# Fitting a minibinder to a NUDIX protein

On a NUDIX domain-containing protein from Chromobacterium, several strands and their neighboring helices and loops form a surface of aromatic, aliphatic and polar side chains, some acidic. An 83-residue minibinder covers it with two helices.

Target: MMVSHHCVAALVVDGTKVLLGLRGTNRTFYPGVWDVFGGHIEHGEDELAALARELQEELGVEPVEPAWLATLPLANGLGTCHYYLLKRWRGELANRQTHEHERIAWFDEAELAALPLAEPFYPMMFASVLKNGWFSLTEVE

Starting binder: SKEEARKALLKLFAFIKKMIEALEEDIERDRKRGIKSEIQKRNFEKKEKQQKEAEKLYEKLKGFIKEEAEDDEEFAELFKKFQ

Computed backbone of the complex, before any changes:
Amino acid sequence: MMVSHHCVAALVVDGTKVLLGLRGTNRTFYPGVWDVFGGHIEHGEDELAALARELQEELGVEPVEPAWLATLPLANGLGTCHYYLLKRWRGELANRQTHEHERIAWFDEAELAALPLAEPFYPMMFASVLKNGWFSLTEVE
Amino acid sequence: SKEEARKALLKLFAFIKKMIEALEEDIERDRKRGIKSEIQKRNFEKKEKQQKEAEKLYEKLKGFIKEEAEDDEEFAELFKKFQ
């Protein structure tokens, strides 16, 4: 039986900037690239419960009203991730799991274009979210 | 180049197809589990809307690819691999 990953992730936005984490070069999957925050859904968790747990662990914050953006296959073909937009939270953002991300940083759209990103669809999704507030497919050419 | 544009088109087509498949499973999971809170309802409605957008884009890309393949047998054969 093939193992399939089932994950949640948050795209954290403040104004026109996106918060990303630089994955460590020792990671098995996607080493040395910038990524959103999240992880696996555990037994008994729904998506929002898993997202809240992961954001508390990784960033030390409680999400407020996360909004679904997309459910997409992982590029490695071994799972699915549910992406949520997060514009509000309780607590002070900090890199709480430095073994997972070497550092975290805010990026505007121009800066995102130069980054090695964990998924090939991130530029399209980030641009749409920063422009529209959701992941719109009506503008794809 | 024309070849690069065609490969990008096929990659997008394949991505949208996989996206639709993942979203169909996600929507079915929500229906089986039940949609009980206002937040769950709003998120489910977003999923249904995106599903319709994705299906429209899929058909548009498929039509455009078929047009490009009408006079290019090599491209038509490549397209069969992405279906």

Structures and outcomes here are all computed, so treat them as plausible estimates rather than measurements. Each candidate mutates the running best and is compared with it. Mutated residues are always the binder's, and their partners the target's.

## Leu12→Phe, Glu53→Ser

Leu12, in the first helix, touches target Val140. Glu53, in the second, hydrogen-bonds to the backbone of Leu137. What does replacing them do?

Prediction: Binding is about the same, and the starting design stays. Phe12 also reaches target Met124, while Ser53 loses the hydrogen bond. Gain and loss may cancel.

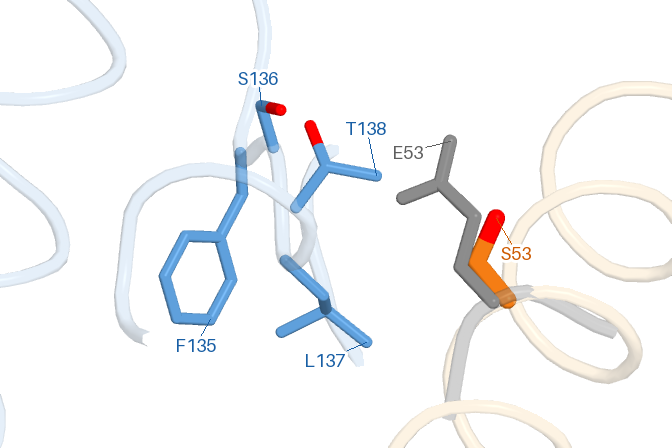
Glu53→Ser beside target Leu137 and Thr138, with the old side chain gray, the new orange and the target blue. Only one of the repeated predictions is pictured each time, with dashes for its possible hydrogen bonds; the discussion ignores those that don't recur across predictions.

## Asp26→Tyr, Arg29→His, Asn43→Met

Along the target's strands, Asp26 hydrogen-bonds to Thr71 and His82, Arg29 grazes His6, and Asn43 bonds to Trp68's backbone. Can other side chains serve?

Prediction: This candidate is predicted to bind much worse. Tyr26 rests against His82, Met43 meets Tyr84, and His29 has no lasting partner. Packing probably fails to repay the lost hydrogen bonds.

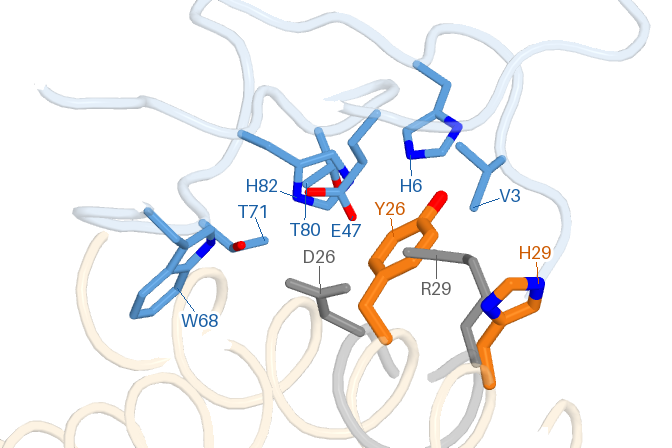
Asp26→Tyr and Arg29→His near target His6, Thr71 and His82.

## Leu12→Glu, Lys47→Tyr, Glu53→Asp

Lys47 lies against target Trp68 and forms a salt bridge with target Glu47. Leu12 touches Val140, and Glu53 touches Leu137. How does rearranging the charges play out?

Prediction: Binding is far worse, with no reliable placement of the binder. Losing the bridge and putting charge beside a valine are possible causes.

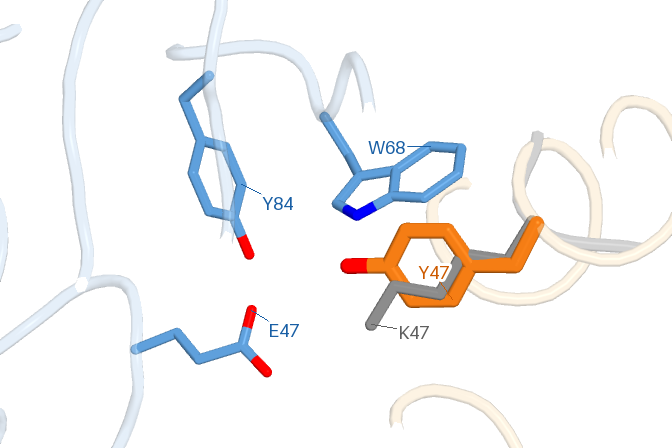
Lys47→Tyr, overlaid on the earlier pose, near target Glu47 and Trp68.

## Lys46→Val, Lys47→Leu, Leu57→Gln

Both lysines lean on target Trp68, and Leu57 meets Val140. What if the lysines turn nonpolar and the leucine polar?

Prediction: Much worse binding is expected, and the pose is too uncertain to read. Leucine cannot form Lys47's salt bridge, which may contribute.

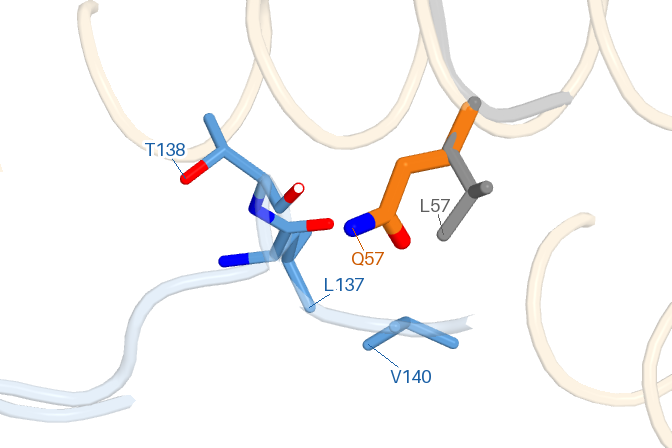
Leu57→Gln, overlaid on the earlier pose, near target Leu137 and Val140.

## Met19→Ser, Asp26→His, Asn43→Trp

Met19 contacts target Leu72 and Leu137, while Asp26 and Asn43 hydrogen-bond to the strands. Do a serine and two rings suit these sites?

Prediction: The trio is predicted to bind far worse. His26 bonds to Glu47 and Thr71, and Trp43 spreads across Leu48, Trp68 and Tyr84. However, position 43's backbone bond and Lys47's salt bridge disappear, perhaps outweighing those gains.

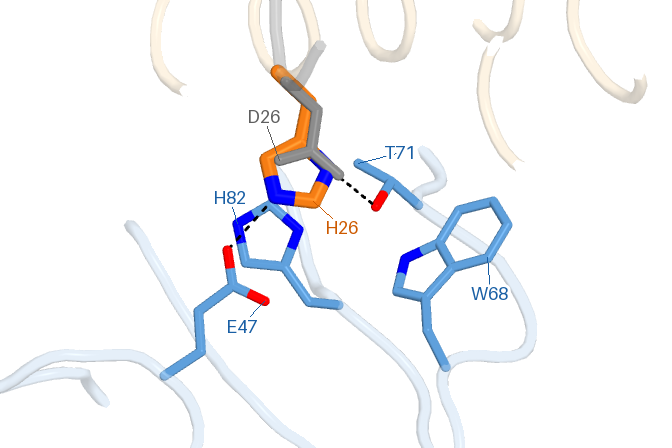
Asp26→His near target Glu47, Thr71 and His82.

## Lys46→Asn, Gln50→Gly, Lys60→Arg

Lys46 and Gln50 touch target Trp68, and Gln50 also bonds to the backbones of Leu69 and Phe135. Lys60 has no regular partner. What follows from reworking this helix?

Prediction: This candidate is predicted to bind better and becomes the running best. The new residues only skim the target, but binder Phe15 and Lys18 now reach Pro73, and Arg29 hydrogen-bonds to His6. Less bulk beside Trp68 may let the helices settle differently, though no single mutation can be credited.

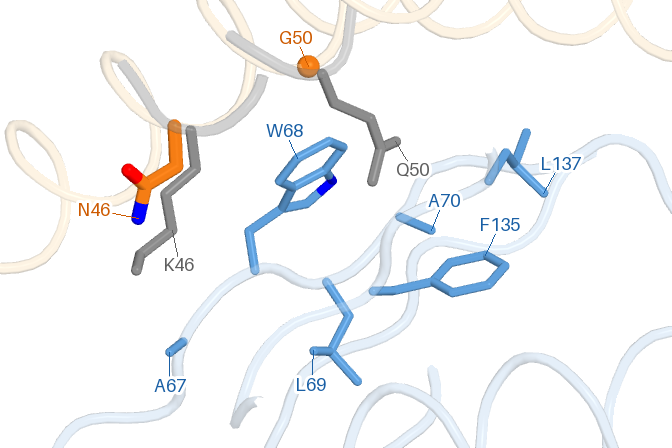
Gln50→Gly and Lys46→Asn near target Trp68, Leu69 and Phe135.

## Leu23→Tyr, Arg29→Leu, Asn43→Val

Leu23 touches target Trp68, Arg29 bonds to His6, and Asn43 now bonds to the backbones of Pro66 and Trp68. Is there room for a ring and two greasy replacements?

Prediction: Binding comes out much worse, without a dependable pose. Neither the leucine nor the valine side chain can hydrogen-bond, a likely cost.

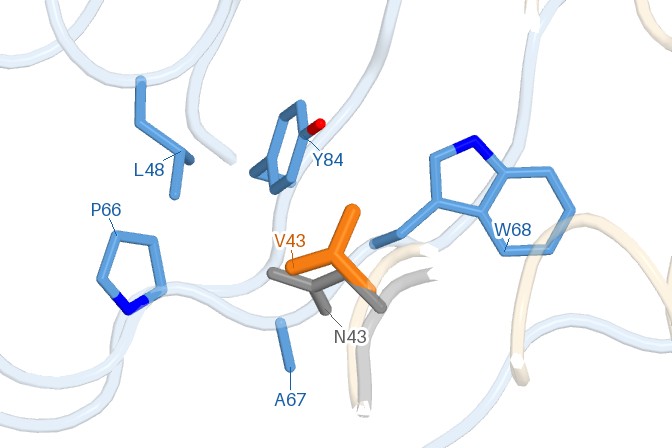
Asn43→Val, overlaid on the earlier pose, near target Pro66 and Trp68.

## Asp26→Tyr, Asn43→Thr, Lys47→Arg

Asp26 bonds to target Thr71 and His82, Asn43 to the backbone, and Lys47 to Glu47. Can other hydrogen-bonding residues stand in?

Prediction: The result is predicted to bind far worse. Arg47 keeps the salt bridge and Tyr26 bonds to His6 instead, but Thr43 misses the backbone bonds. Polarity alone seems insufficient without the reach and geometry.

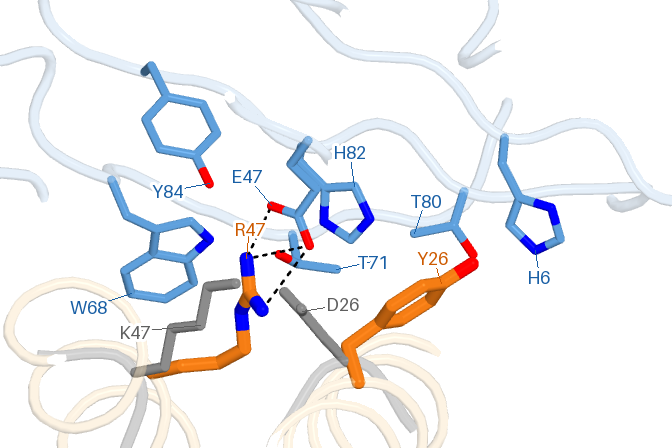
Asp26→Tyr and Lys47→Arg near target His6, Glu47 and Thr71.

## Met19→Lys, Asp30→Tyr

Met19 sits against target Leu72 and Leu137, and Asp30 lies near the similarly negative Glu47. What comes of adding one charge and removing another?

Prediction: Binding is much worse. Lys19 retains only Leu72, Tyr30 finds no stable contact, and binder Asp26 loses its bond to His82. A charge among leucines is probably costly.

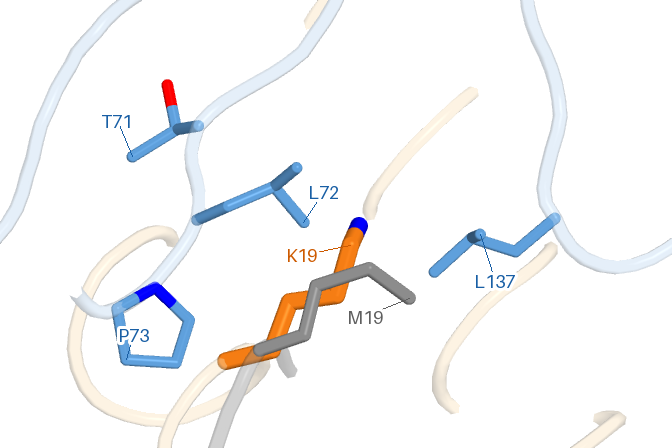
Met19→Lys near target Leu72 and Leu137.

## Leu23→Ser, Arg29→Lys, Arg42→Lys

Leu23 contacts target Trp68, Arg29 bonds to His6, and Arg42 brushes Glu65. Will smaller side chains do?

Prediction: This version is predicted to bind worse. Ser23 and Lys42 lose touch with the target, and Lys29 only grazes His6. The missing packing and hydrogen bond plausibly explain it.

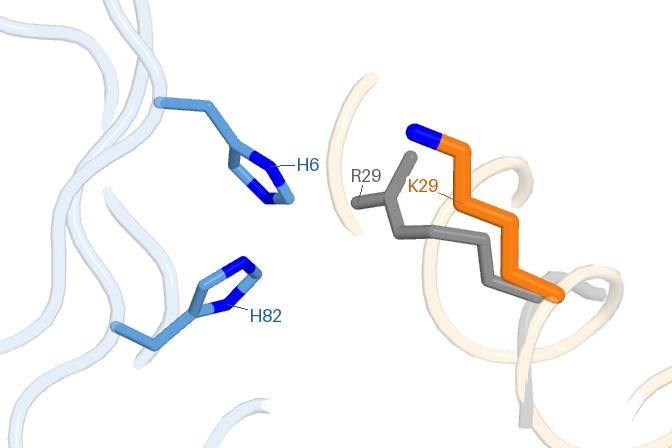
Arg29→Lys near target His6 and His82.

## Asp26→Arg, Arg29→Leu, Lys47→Ile

Target Glu47 sits near the negative Asp26 and pairs with Lys47, while Arg29 bonds to His6. What if positive charge moves to position 26?

Prediction: Binding is essentially unchanged, so the running best stays. Arg26 bridges to Glu47 and bonds to His82 and Tyr84, and binder Arg33 also pairs with Glu47. These links may offset those lost at 29 and 47, while Ile47 still covers Trp68.

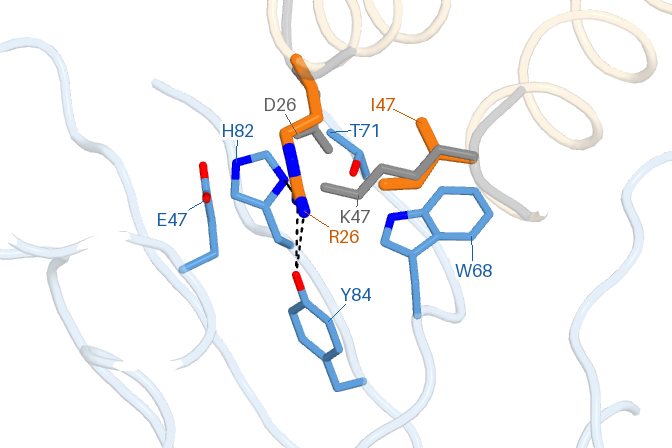
Asp26→Arg and Lys47→Ile near target Glu47, Trp68 and His82.

## Ile16→Ser, Ile39→Tyr, Leu57→Met

Ile16 brushes target Leu137, Leu57 rests on it, and Ile39 meets Glu65 in a loop. How sensitive are these sites?

Prediction: The candidate is predicted to bind about as well and is not kept. Tyr39 adds a bond to Pro66's backbone, Met57 holds Leu137, and Ser16 disengages. Binder arginines gain bridges to Glu47 and Glu65 as Lys47 loses its own, possibly an even trade.

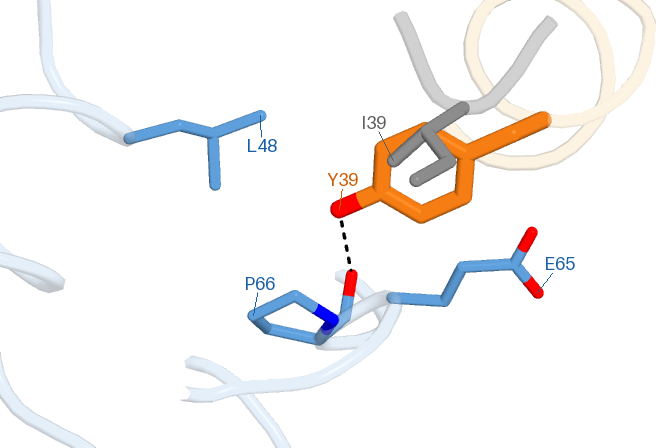
Ile39→Tyr near target Leu48, Glu65 and Pro66.

## Asn43→Tyr, Lys47→Leu

Both residues touch target Trp68, with Asn43 bonding to the backbone and Lys47 pairing with Glu47. Can more hydrophobic side chains take over?

Prediction: Far worse binding is expected, and no trustworthy pose emerges. Giving up both polar anchors is the likely reason.

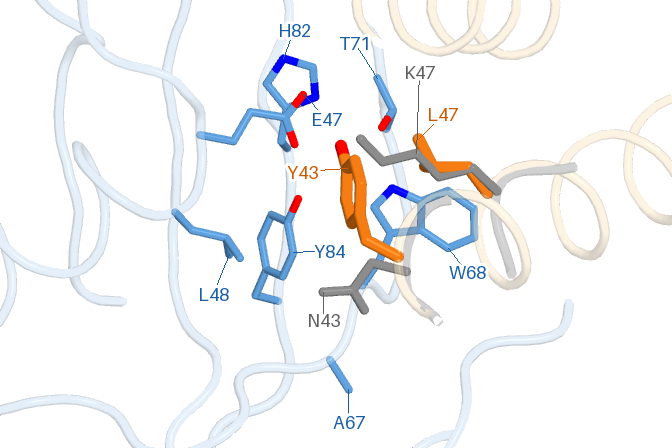
Asn43→Tyr and Lys47→Leu, overlaid on the earlier pose, near target Glu47 and Trp68.

## Met19→Trp, Leu23→Ile, Arg33→Met

Met19 touches target Leu72 and Leu137, Leu23 meets Trp68, and Arg33 rests on Asp46. What does reshaping this face of the first helix do?

Prediction: Binding is worse. Trp19 adds Pro73 and a bond to Thr71's backbone, and Met33 keeps Asp46, but Ile23 leaves Trp68. That loss, or the bulk at 19, may be responsible.

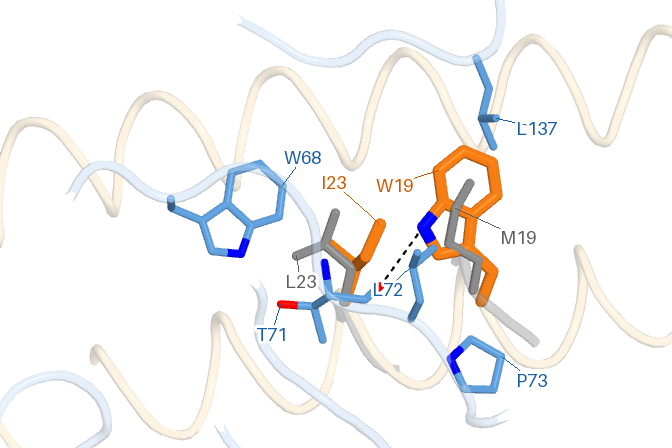
Met19→Trp and Leu23→Ile near target Trp68, Thr71 and Leu72.

## Lys11→Asn, Met19→Ala

Lys11 has no lasting target contact, while Met19 lies against Leu72 and Leu137. What happens when both shrink?

Prediction: The pair is predicted to bind better, giving a new running best. Asn11 remains unengaged and Ala19 only skims the surface. Binder Ile16 now meets Leu137, Leu23 meets Thr71 and Leu57 meets Thr138, although Asp26 releases Thr71. A small nonpolar residue at 19 may let its neighbors approach.

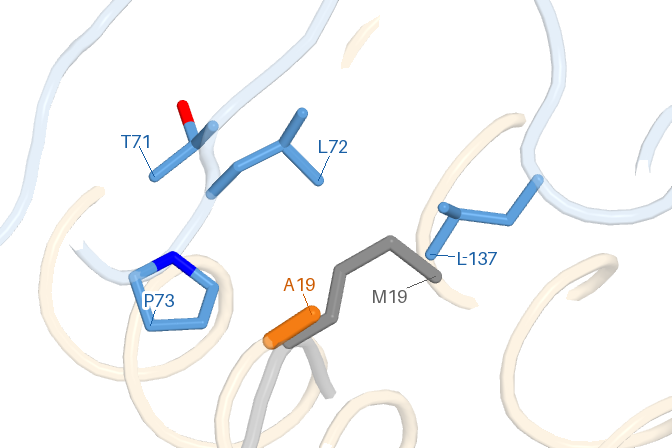
Met19→Ala near target Leu72, Pro73 and Leu137.

## Ile16→Gln, Lys47→Met, Ala54→Phe

Ile16 contacts target Leu137, Ala54 grazes it, and Lys47 pairs with Glu47. How do an amide, a neutral chain and a ring fare?

Prediction: Binding is much worse, with no settled pose to interpret. Removing the positive charge or disturbing the fit around Leu137 could each contribute.

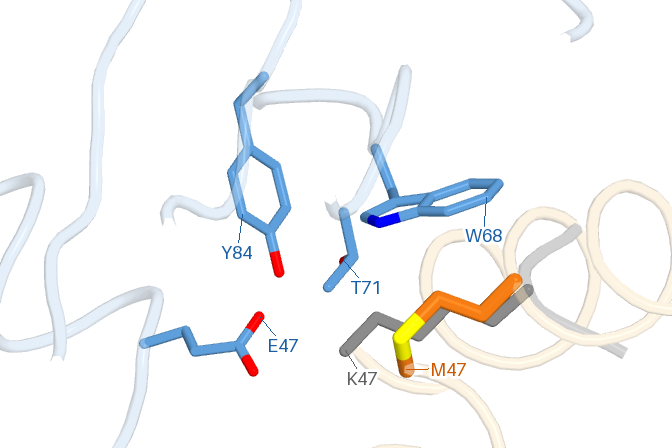
Lys47→Met, overlaid on the earlier pose, near target Glu47 and Trp68.

## What this target wants

The overall best carries Lys11→Asn, Met19→Ala, Lys46→Asn, Gln50→Gly and Lys60→Arg. It is predicted to bind better than the start, with a confidently modelled interface.

Final binder: SKEEARKALLNLFAFIKKAIEALEEDIERDRKRGIKSEIQKRNFENKEKGQKEAEKLYERLKGFIKEEAEDDEEFAELFKKFQ

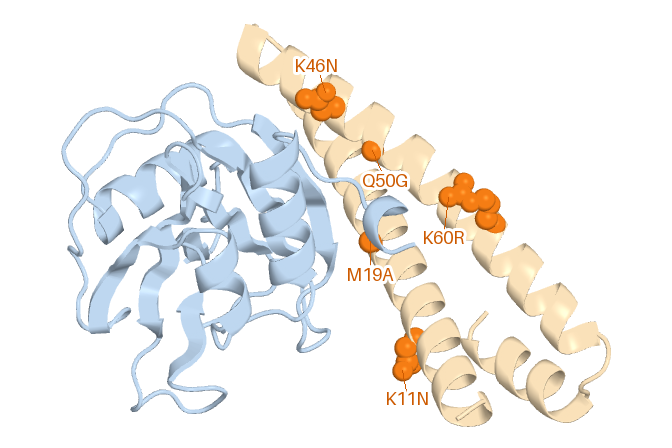
The final complex, with the target pale blue, the binder pale orange and the mutated side chains as orange spheres.

The predictions favor polar anchors around target Trp68. Binder Asn43 offers an amide to the backbone of Pro66 and Trp68, and every candidate replacing it fares much worse, though always alongside other mutations. Target Glu47 appears to want a positive partner. Lys47 supplies one, and its removal is tolerated only in the candidate where arginines take over.

They also favor nonpolar side chains at binder positions 15, 16, 23 and 57: Phe15 against Leu72, Pro73 and Phe121, Leu23 against Trp68 and Thr71, and Ile16 and Leu57 against Leu137. Arg29 adds a hydrogen bond to target His6, and Arg60 a salt bridge to target Glu141.

Small residues at 19 and 50 accompany the predicted gains, although serine at 19 appears in a much poorer combination. The predictions argue against charge or extra bulk at 19, rings at 26, replacing Leu23, and trading the polar anchors for hydrophobic contact alone.